The target is a MADF domain-containing protein from the spider Araneus ventricosus.

Target sequence: MACKFDVTVLCELVEARPCLWDKRSASYKNEVVRERSWEEIFTFLDDEYDAKTSSEKKETGEKIMNKWTNIRDAFIRSLKSKSGQAAKKKLHLS

Starting nanobody, numbered sequentially along the chain: QVQLQESGGGLVQAGGSLRLSCAASGSVSSSDIMGWYRQAPGKQREFVAISKKDRTAPAGSVKGRFTISRDNAKNTVYLQMNSLEPEDTAVYYCNVRTESGDYWGQGTQVTVSA

Backbone model:
Amino acid sequence: MACKFDVTVLCELVEARPCLWDKRSASYKNEVVRERSWEEIFTFLDDEYDAKTSSEKKETGEKIMNKWTNIRDAFIRSLKSKSGQAAKKKLHLS
Amino acid sequence: QVQLQESGGGLVQAGGSLRLSCAASGSVSSSDIMGWYRQAPGKQREFVAISKKDRTAPAGSVKGRFTISRDNAKNTVYLQMNSLEPEDTAVYYCNVRTESGDYWGQGTQVTVSA
């Protein structure tokens, strides 16, 4: 069965990890820190993640990261027709 | 159904500490997500911290100052707030997310004076 997770929780988990979105952060370009941050998100969202094979972990990780990319891209598109301080904050999270 | 009772809010001087508690009654398991959000006057509600089982995720703005913890035997989540700043002044809401729905407390006021 497909892994299911709350989109709002995904956004909050990414916000909690500046290395994934804050270009000013020293860790933003640190591949090791970013990979570990994503692993924490996968483990938080998927109760069975740690027991999965390497192939299953890769599949789960790709699904979650793709979902984040789609959320971020859709949010950016909605900003082009509107403005606001809250929208600018969400843009920085992407 | 889940009912939430928040406590621990109040007035504190900058640099001080507060500990918020939120007791949940009803059907809550350790796999459900419990957390804290806050809303200052004229601002949108802001994520503060969430927990699931033994995992936690504080917001970047409070990382290092606020700690979320959880007592699954009591279905209670805590927010330890240290090094409080006037910018932390807000109504703090407890939230529980279950398969049956999202539940919110009534909120507890935290006021940090300079």

Every structure and binding outcome described here is a computational prediction rather than a measurement.

## Variant 1: I33W, A59G and R97L

In the starting nanobody, the first template, I33 of CDR1 rested against target V9, and A59 of CDR2 grazed target A16. R97 of CDR3 also touched V9 and formed salt bridges with the target's D6 and E12.

The three mutations together were predicted to be highly damaging, leaving no reliable binding pose. Tryptophan may have been too bulky, and leucine cannot pair with acids, but their effects could not be separated.

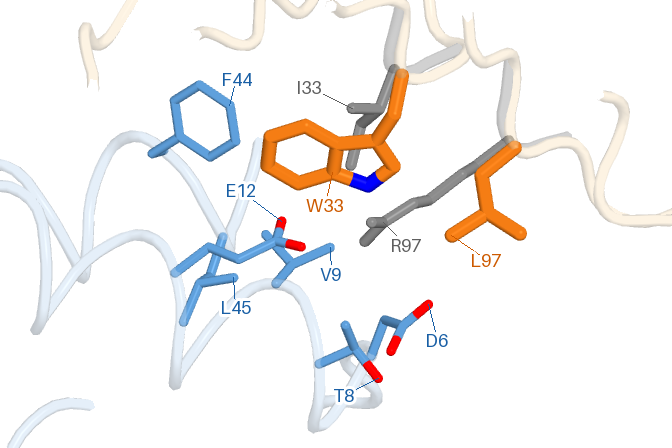
I33W and R97L overlaid on the template's pose near target D6, V9 and E12, with old side chains in gray, new ones in orange and target residues in blue. Each close-up shows one of several predicted models, with close polar atoms joined by dashes; a bond that most other predictions lack is treated as absent in the text.

## Variant 2: R55Y and R97M

R55 in CDR2 lay against target T43 and F44, hydrogen-bonded to the T43 backbone and paired with D47. It became tyrosine, while R97 became methionine.

This variant came out behind in the prediction, and its placement was uncertain. Removing two positive charges opposite an acidic surface may have contributed.

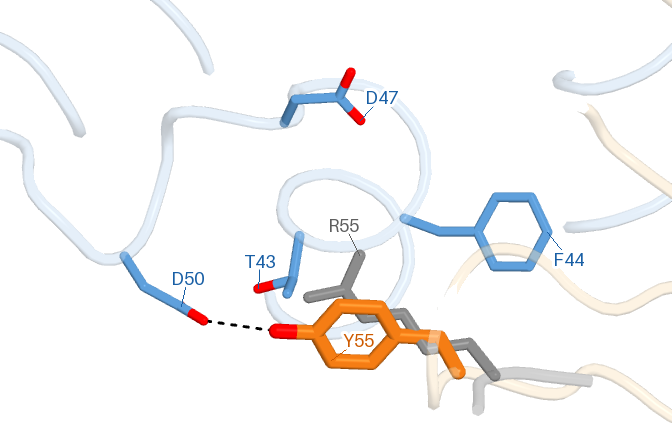
R55Y beside target T43, F44 and D47.

## Variant 3: I33D and R97T

The two binder residues touching target V9 were both exchanged for short, polar ones.

The modelled interaction got much weaker, with no dependable pose. Aspartate is a poor partner for valine, and the combined charge change probably sat badly near target D6 and E12.

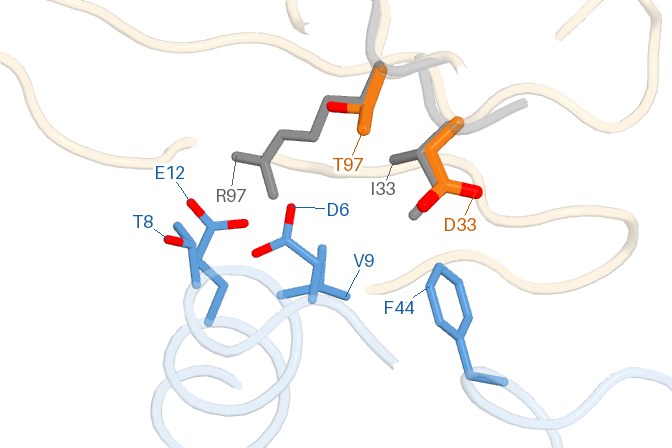
I33D and R97T overlaid on the template's pose near target D6, V9 and E12.

## Variant 4: R55M

Here R55 changed alone, exchanging the group that bonded to target T43 and D47 for an uncharged, flexible chain.

The mutation was predicted to be advantageous, and this variant became the template. M55 lost the hydrogen bond and salt bridge but still lay against T43 and F44. Nonpolar contact seems to be what counts here, and methionine may supply it without the cost of stripping water from a charge.

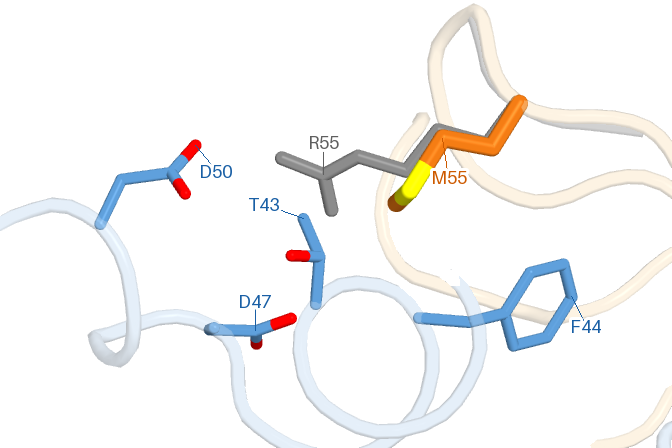
R55M beside target T43, F44 and D47.

## Variant 5: K52L and P58R

K52 in CDR2 leaned on target F44, hydrogen-bonded to its backbone and formed a salt bridge with D47. P58 only brushed target A16.

The pair fell far behind in the prediction and could not be placed with confidence. Leucine cannot make lysine's polar bonds, which is a plausible cause, although the new arginine may also have interfered.

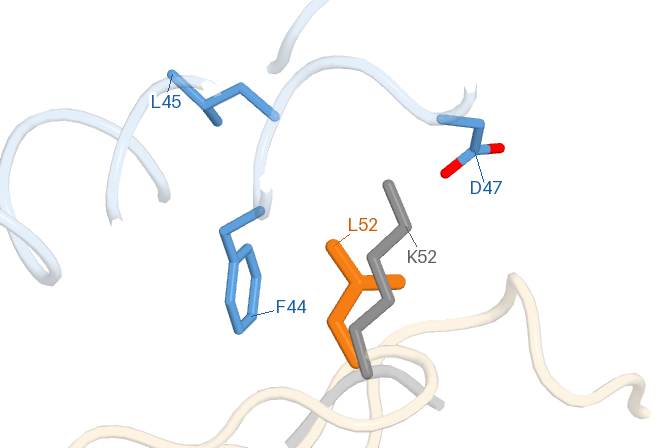
K52L overlaid on the template's pose near target F44, L45 and D47.

## Variant 6: A57I and R97K

A57 in CDR2 made only glancing contact with target L13, A16 and R17. In the current template, R97 touched target V9 and paired with E12.

The modelled interaction got stronger, and both mutations were carried forward. I57 reached the hydrophobic L13 and F44, while K97 stayed against V9 without the salt bridge. Added nonpolar contact may have helped, and lysine preserved the positive charge, but neither mutation was tested alone.

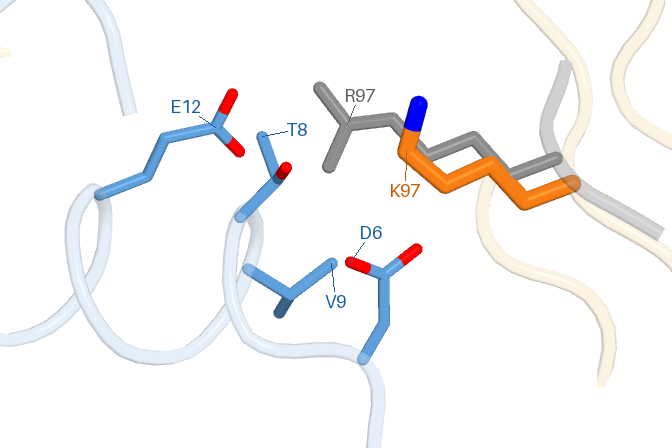
R97K beside target D6, T8, V9 and E12.

## Variant 7: I33V

Binder I33, by now touching both V9 and F44 on the target, was shortened by one carbon.

This was predicted to be tolerated, with essentially no change, so the template stayed as it was. V33 kept both partners, and binder K97 picked up contact with target D6 and T8. The extra carbon appeared dispensable.

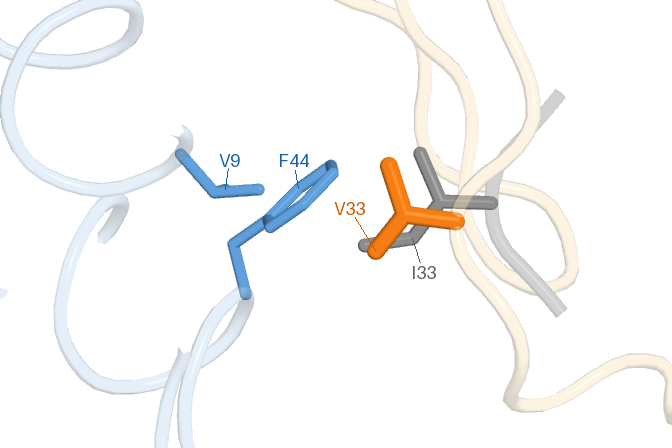
I33V beside target V9 and F44.

## Variant 8: I33V, I57A and P58Y

I33V returned alongside two CDR2 mutations. I57, which lay against target L13 and F44, went back to alanine, and P58, at the edge of target A16, became tyrosine.

The combination came out ahead in the prediction and became the template. V33 now touched only F44, and A57 and Y58 barely met the target. Elsewhere, binder I50 gained contact with target L13, and K97 with D6. A small shift in seating may have helped, but the mutated residues' own contacts do not explain the gain.

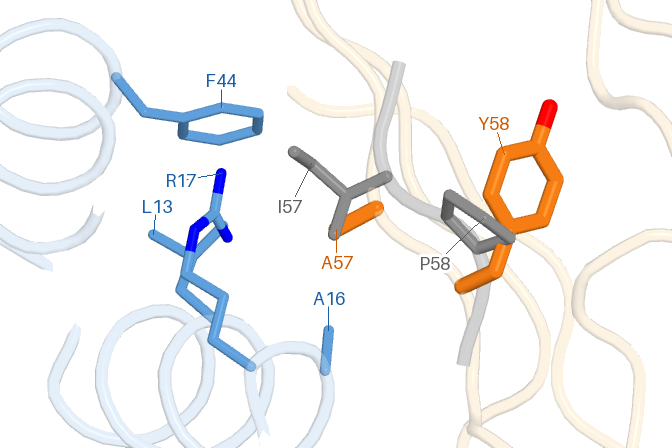
I57A and P58Y near target L13, A16, R17 and F44.

## Variant 9: A57R and Y58F

A57, skimming target L13, A16 and R17, became arginine. Y58, just reaching A16, lost its hydroxyl.

These mutations were predicted to be severely damaging, and no convincing pose emerged. A long, positive side chain near the target's R17 is the likelier culprit, though a role for the hydroxyl cannot be excluded.

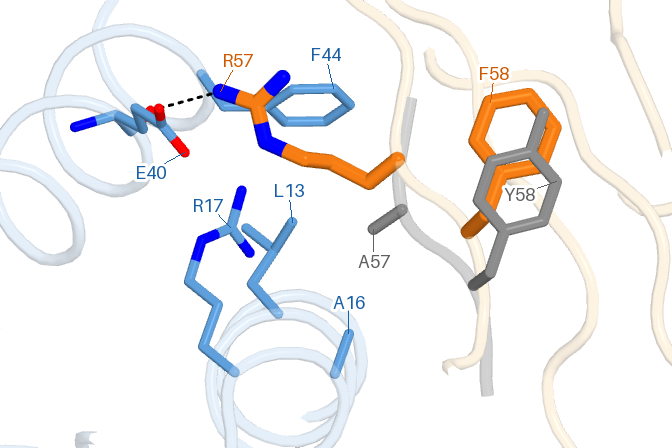
A57R and Y58F near target L13, A16 and R17.

## Variant 10: K53I and K97Y

K53 in CDR2 formed a salt bridge with target D47, and K97 lay against target D6 and V9. Both gave way to uncharged residues.

The modelled interaction weakened sharply, and the pose became unreliable. As in variant 2, losing two positive charges probably made the nanobody a poorer match for the target's acids.

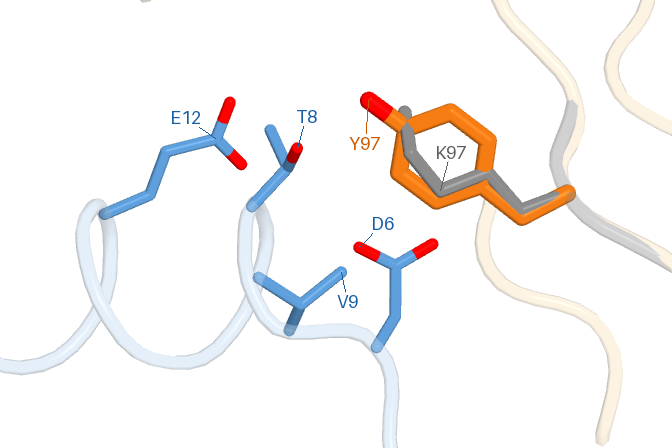
K97Y overlaid on the template's pose near target D6, V9 and E12.

## Variant 11: K52V

K52, still engaging target F44 and D47, was this time the only residue changed.

Valine put the design far behind in the prediction, with no trustworthy pose. This isolated the importance of the lysine: a short hydrocarbon can neither donate a side-chain hydrogen bond to the F44 backbone nor pair with D47, which likely explains the loss.

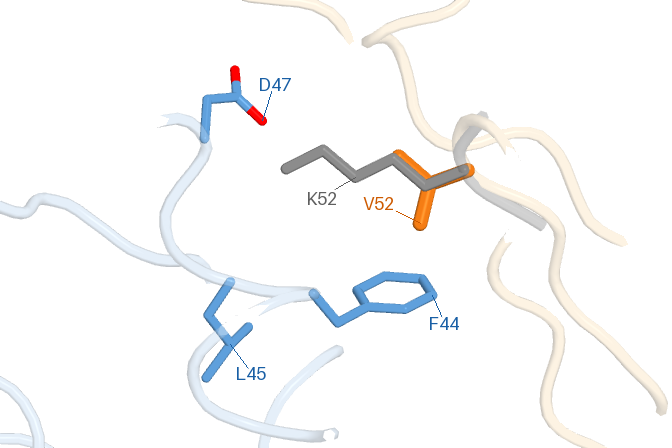
K52V overlaid on the template's pose near target F44, L45 and D47.

## Variant 12: K52Y and M55I

Tyrosine replaced K52 beside target F44 and D47, and isoleucine replaced M55 against target T43 and F44.

The prediction was much poorer and gave no clear placement. Tyrosine can donate a hydrogen bond but lacks lysine's charge and flexibility. Losing K52 could account for the result, so it said little about isoleucine at 55.

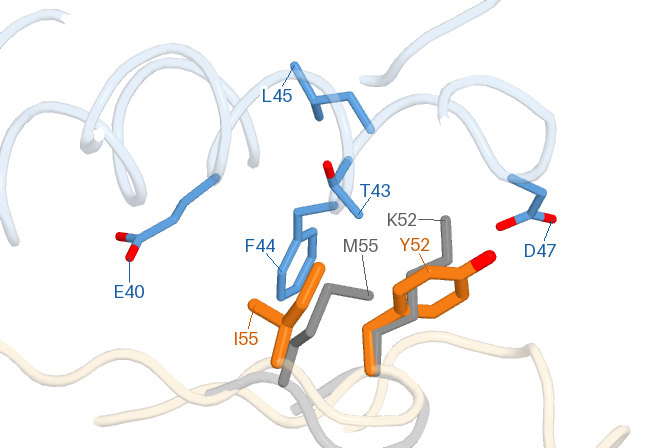
K52Y and M55I overlaid on the template's pose near target T43, F44 and D47.

## Variant 13: S51A and M55F

S51 in CDR2, hardly in contact with target F44, became alanine. M55, resting on T43 and F44, became phenylalanine.

The modelled interaction got far weaker. Both new residues kept their predecessors' partners, so the contacts offer no explanation. A rigid ring may fit less well than methionine, or the serine may have supported the loop.

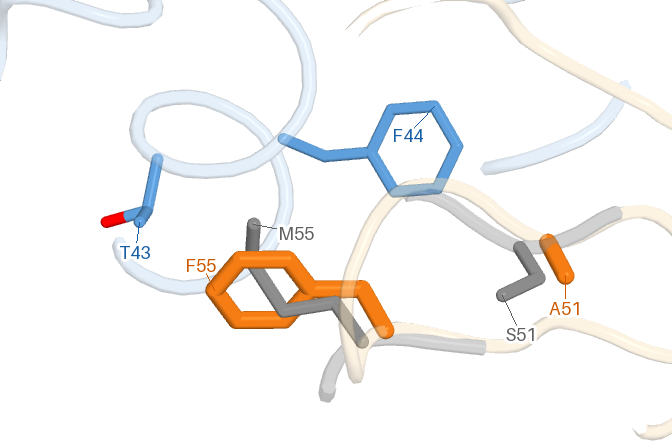
M55F and S51A beside target T43 and F44.

## Variant 14: S31N, I50V and K52S

S31 in CDR1 barely reached target D47. In CDR2, I50 sat against target L13 and F44, and K52 bonded to F44 and D47.

This set was predicted to be very damaging and yielded no credible pose. Serine is probably too short to stand in for K52, and it is uncharged, so the other mutations' effects remained unclear.

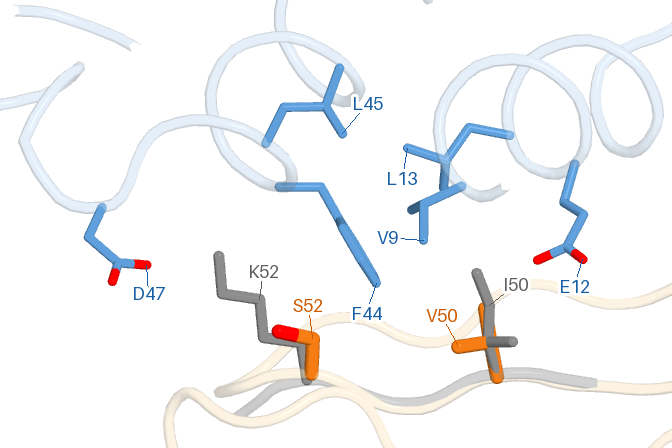
K52S and I50V overlaid on the template's pose near target L13, F44 and D47.

## Variant 15: I50F

Binder I50, nestled against target L13 and F44, was enlarged to an aromatic ring.

The variant came out well behind in the prediction. F50 touched V9, E12 and F44 but no longer L13. The hydrogen bond from framework Y37 to target E12 disappeared, K97 left target D6, and binder D102 came near that same acid. The ring probably pushed the interface out of alignment.

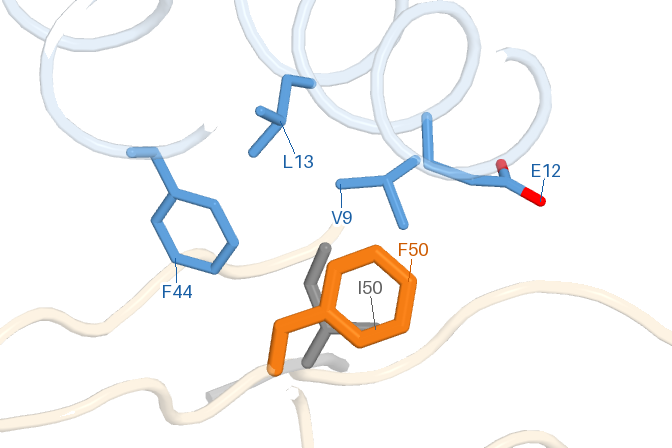
I50F among target V9, E12, L13 and F44.

## Variant 16: I50L and K53E

I50, against target L13 and F44, became its isomer leucine. K53, paired with target D47, had its charge reversed.

The modelled interaction got weaker. L50 retained F44 but lost L13, while E53 faced the like-charged D47 and binder D102 again approached target D6. Both poorer fit and repulsion may have contributed.

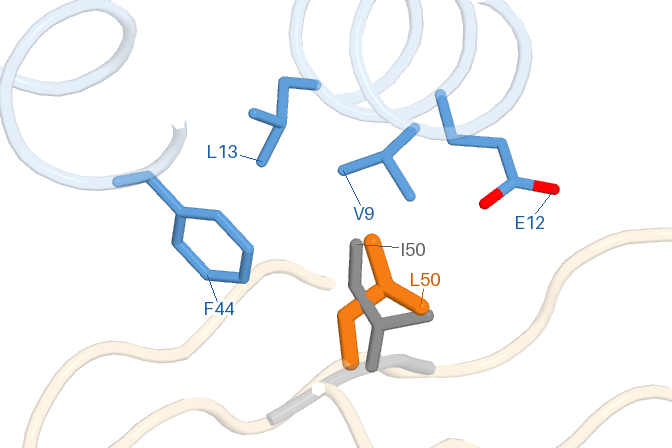
I50L among target V9, E12, L13 and F44.

## What the predictions favor

The best design was variant 8, carrying I33V, R55M, P58Y and R97K. It was predicted to be far better than the start, with a confidently modelled interface.

Final sequence: QVQLQESGGGLVQAGGSLRLSCAASGSVSSSDVMGWYRQAPGKQREFVAISKKDMTAYAGSVKGRFTISRDNAKNTVYLQMNSLEPEDTAVYYCNVKTESGDYWGQGTQVTVSA

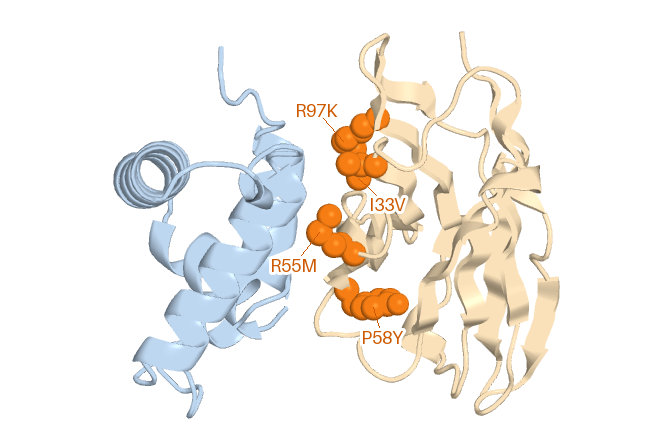
The final complex, with the target in pale blue, the nanobody in pale orange and side chains that differ from the start as orange spheres.

The predictions favor modest nonpolar side chains around target F44: valine or isoleucine at binder position 33, isoleucine at 50, where it also reaches target L13, and methionine at 55, where it also covers T43. Framework Y37 and F47, never mutated, sit against target E12, with Y37 supplying a hydrogen bond.

Positive charge is favored opposite the target's acids. The clearest case is binder K52, which engages both the F44 backbone and D47, and every variant lacking it fell far behind in the prediction. K53 beside D47 and a basic residue at 97 near D6 and V9 also look worth keeping, although they were only changed in combinations.

The predictions argue against replacing K52 or putting a bulky ring at 50. More tentatively, they disfavor acids at 33 or 53, aromatic rings at 33 or 55, and arginine at 57 or 58.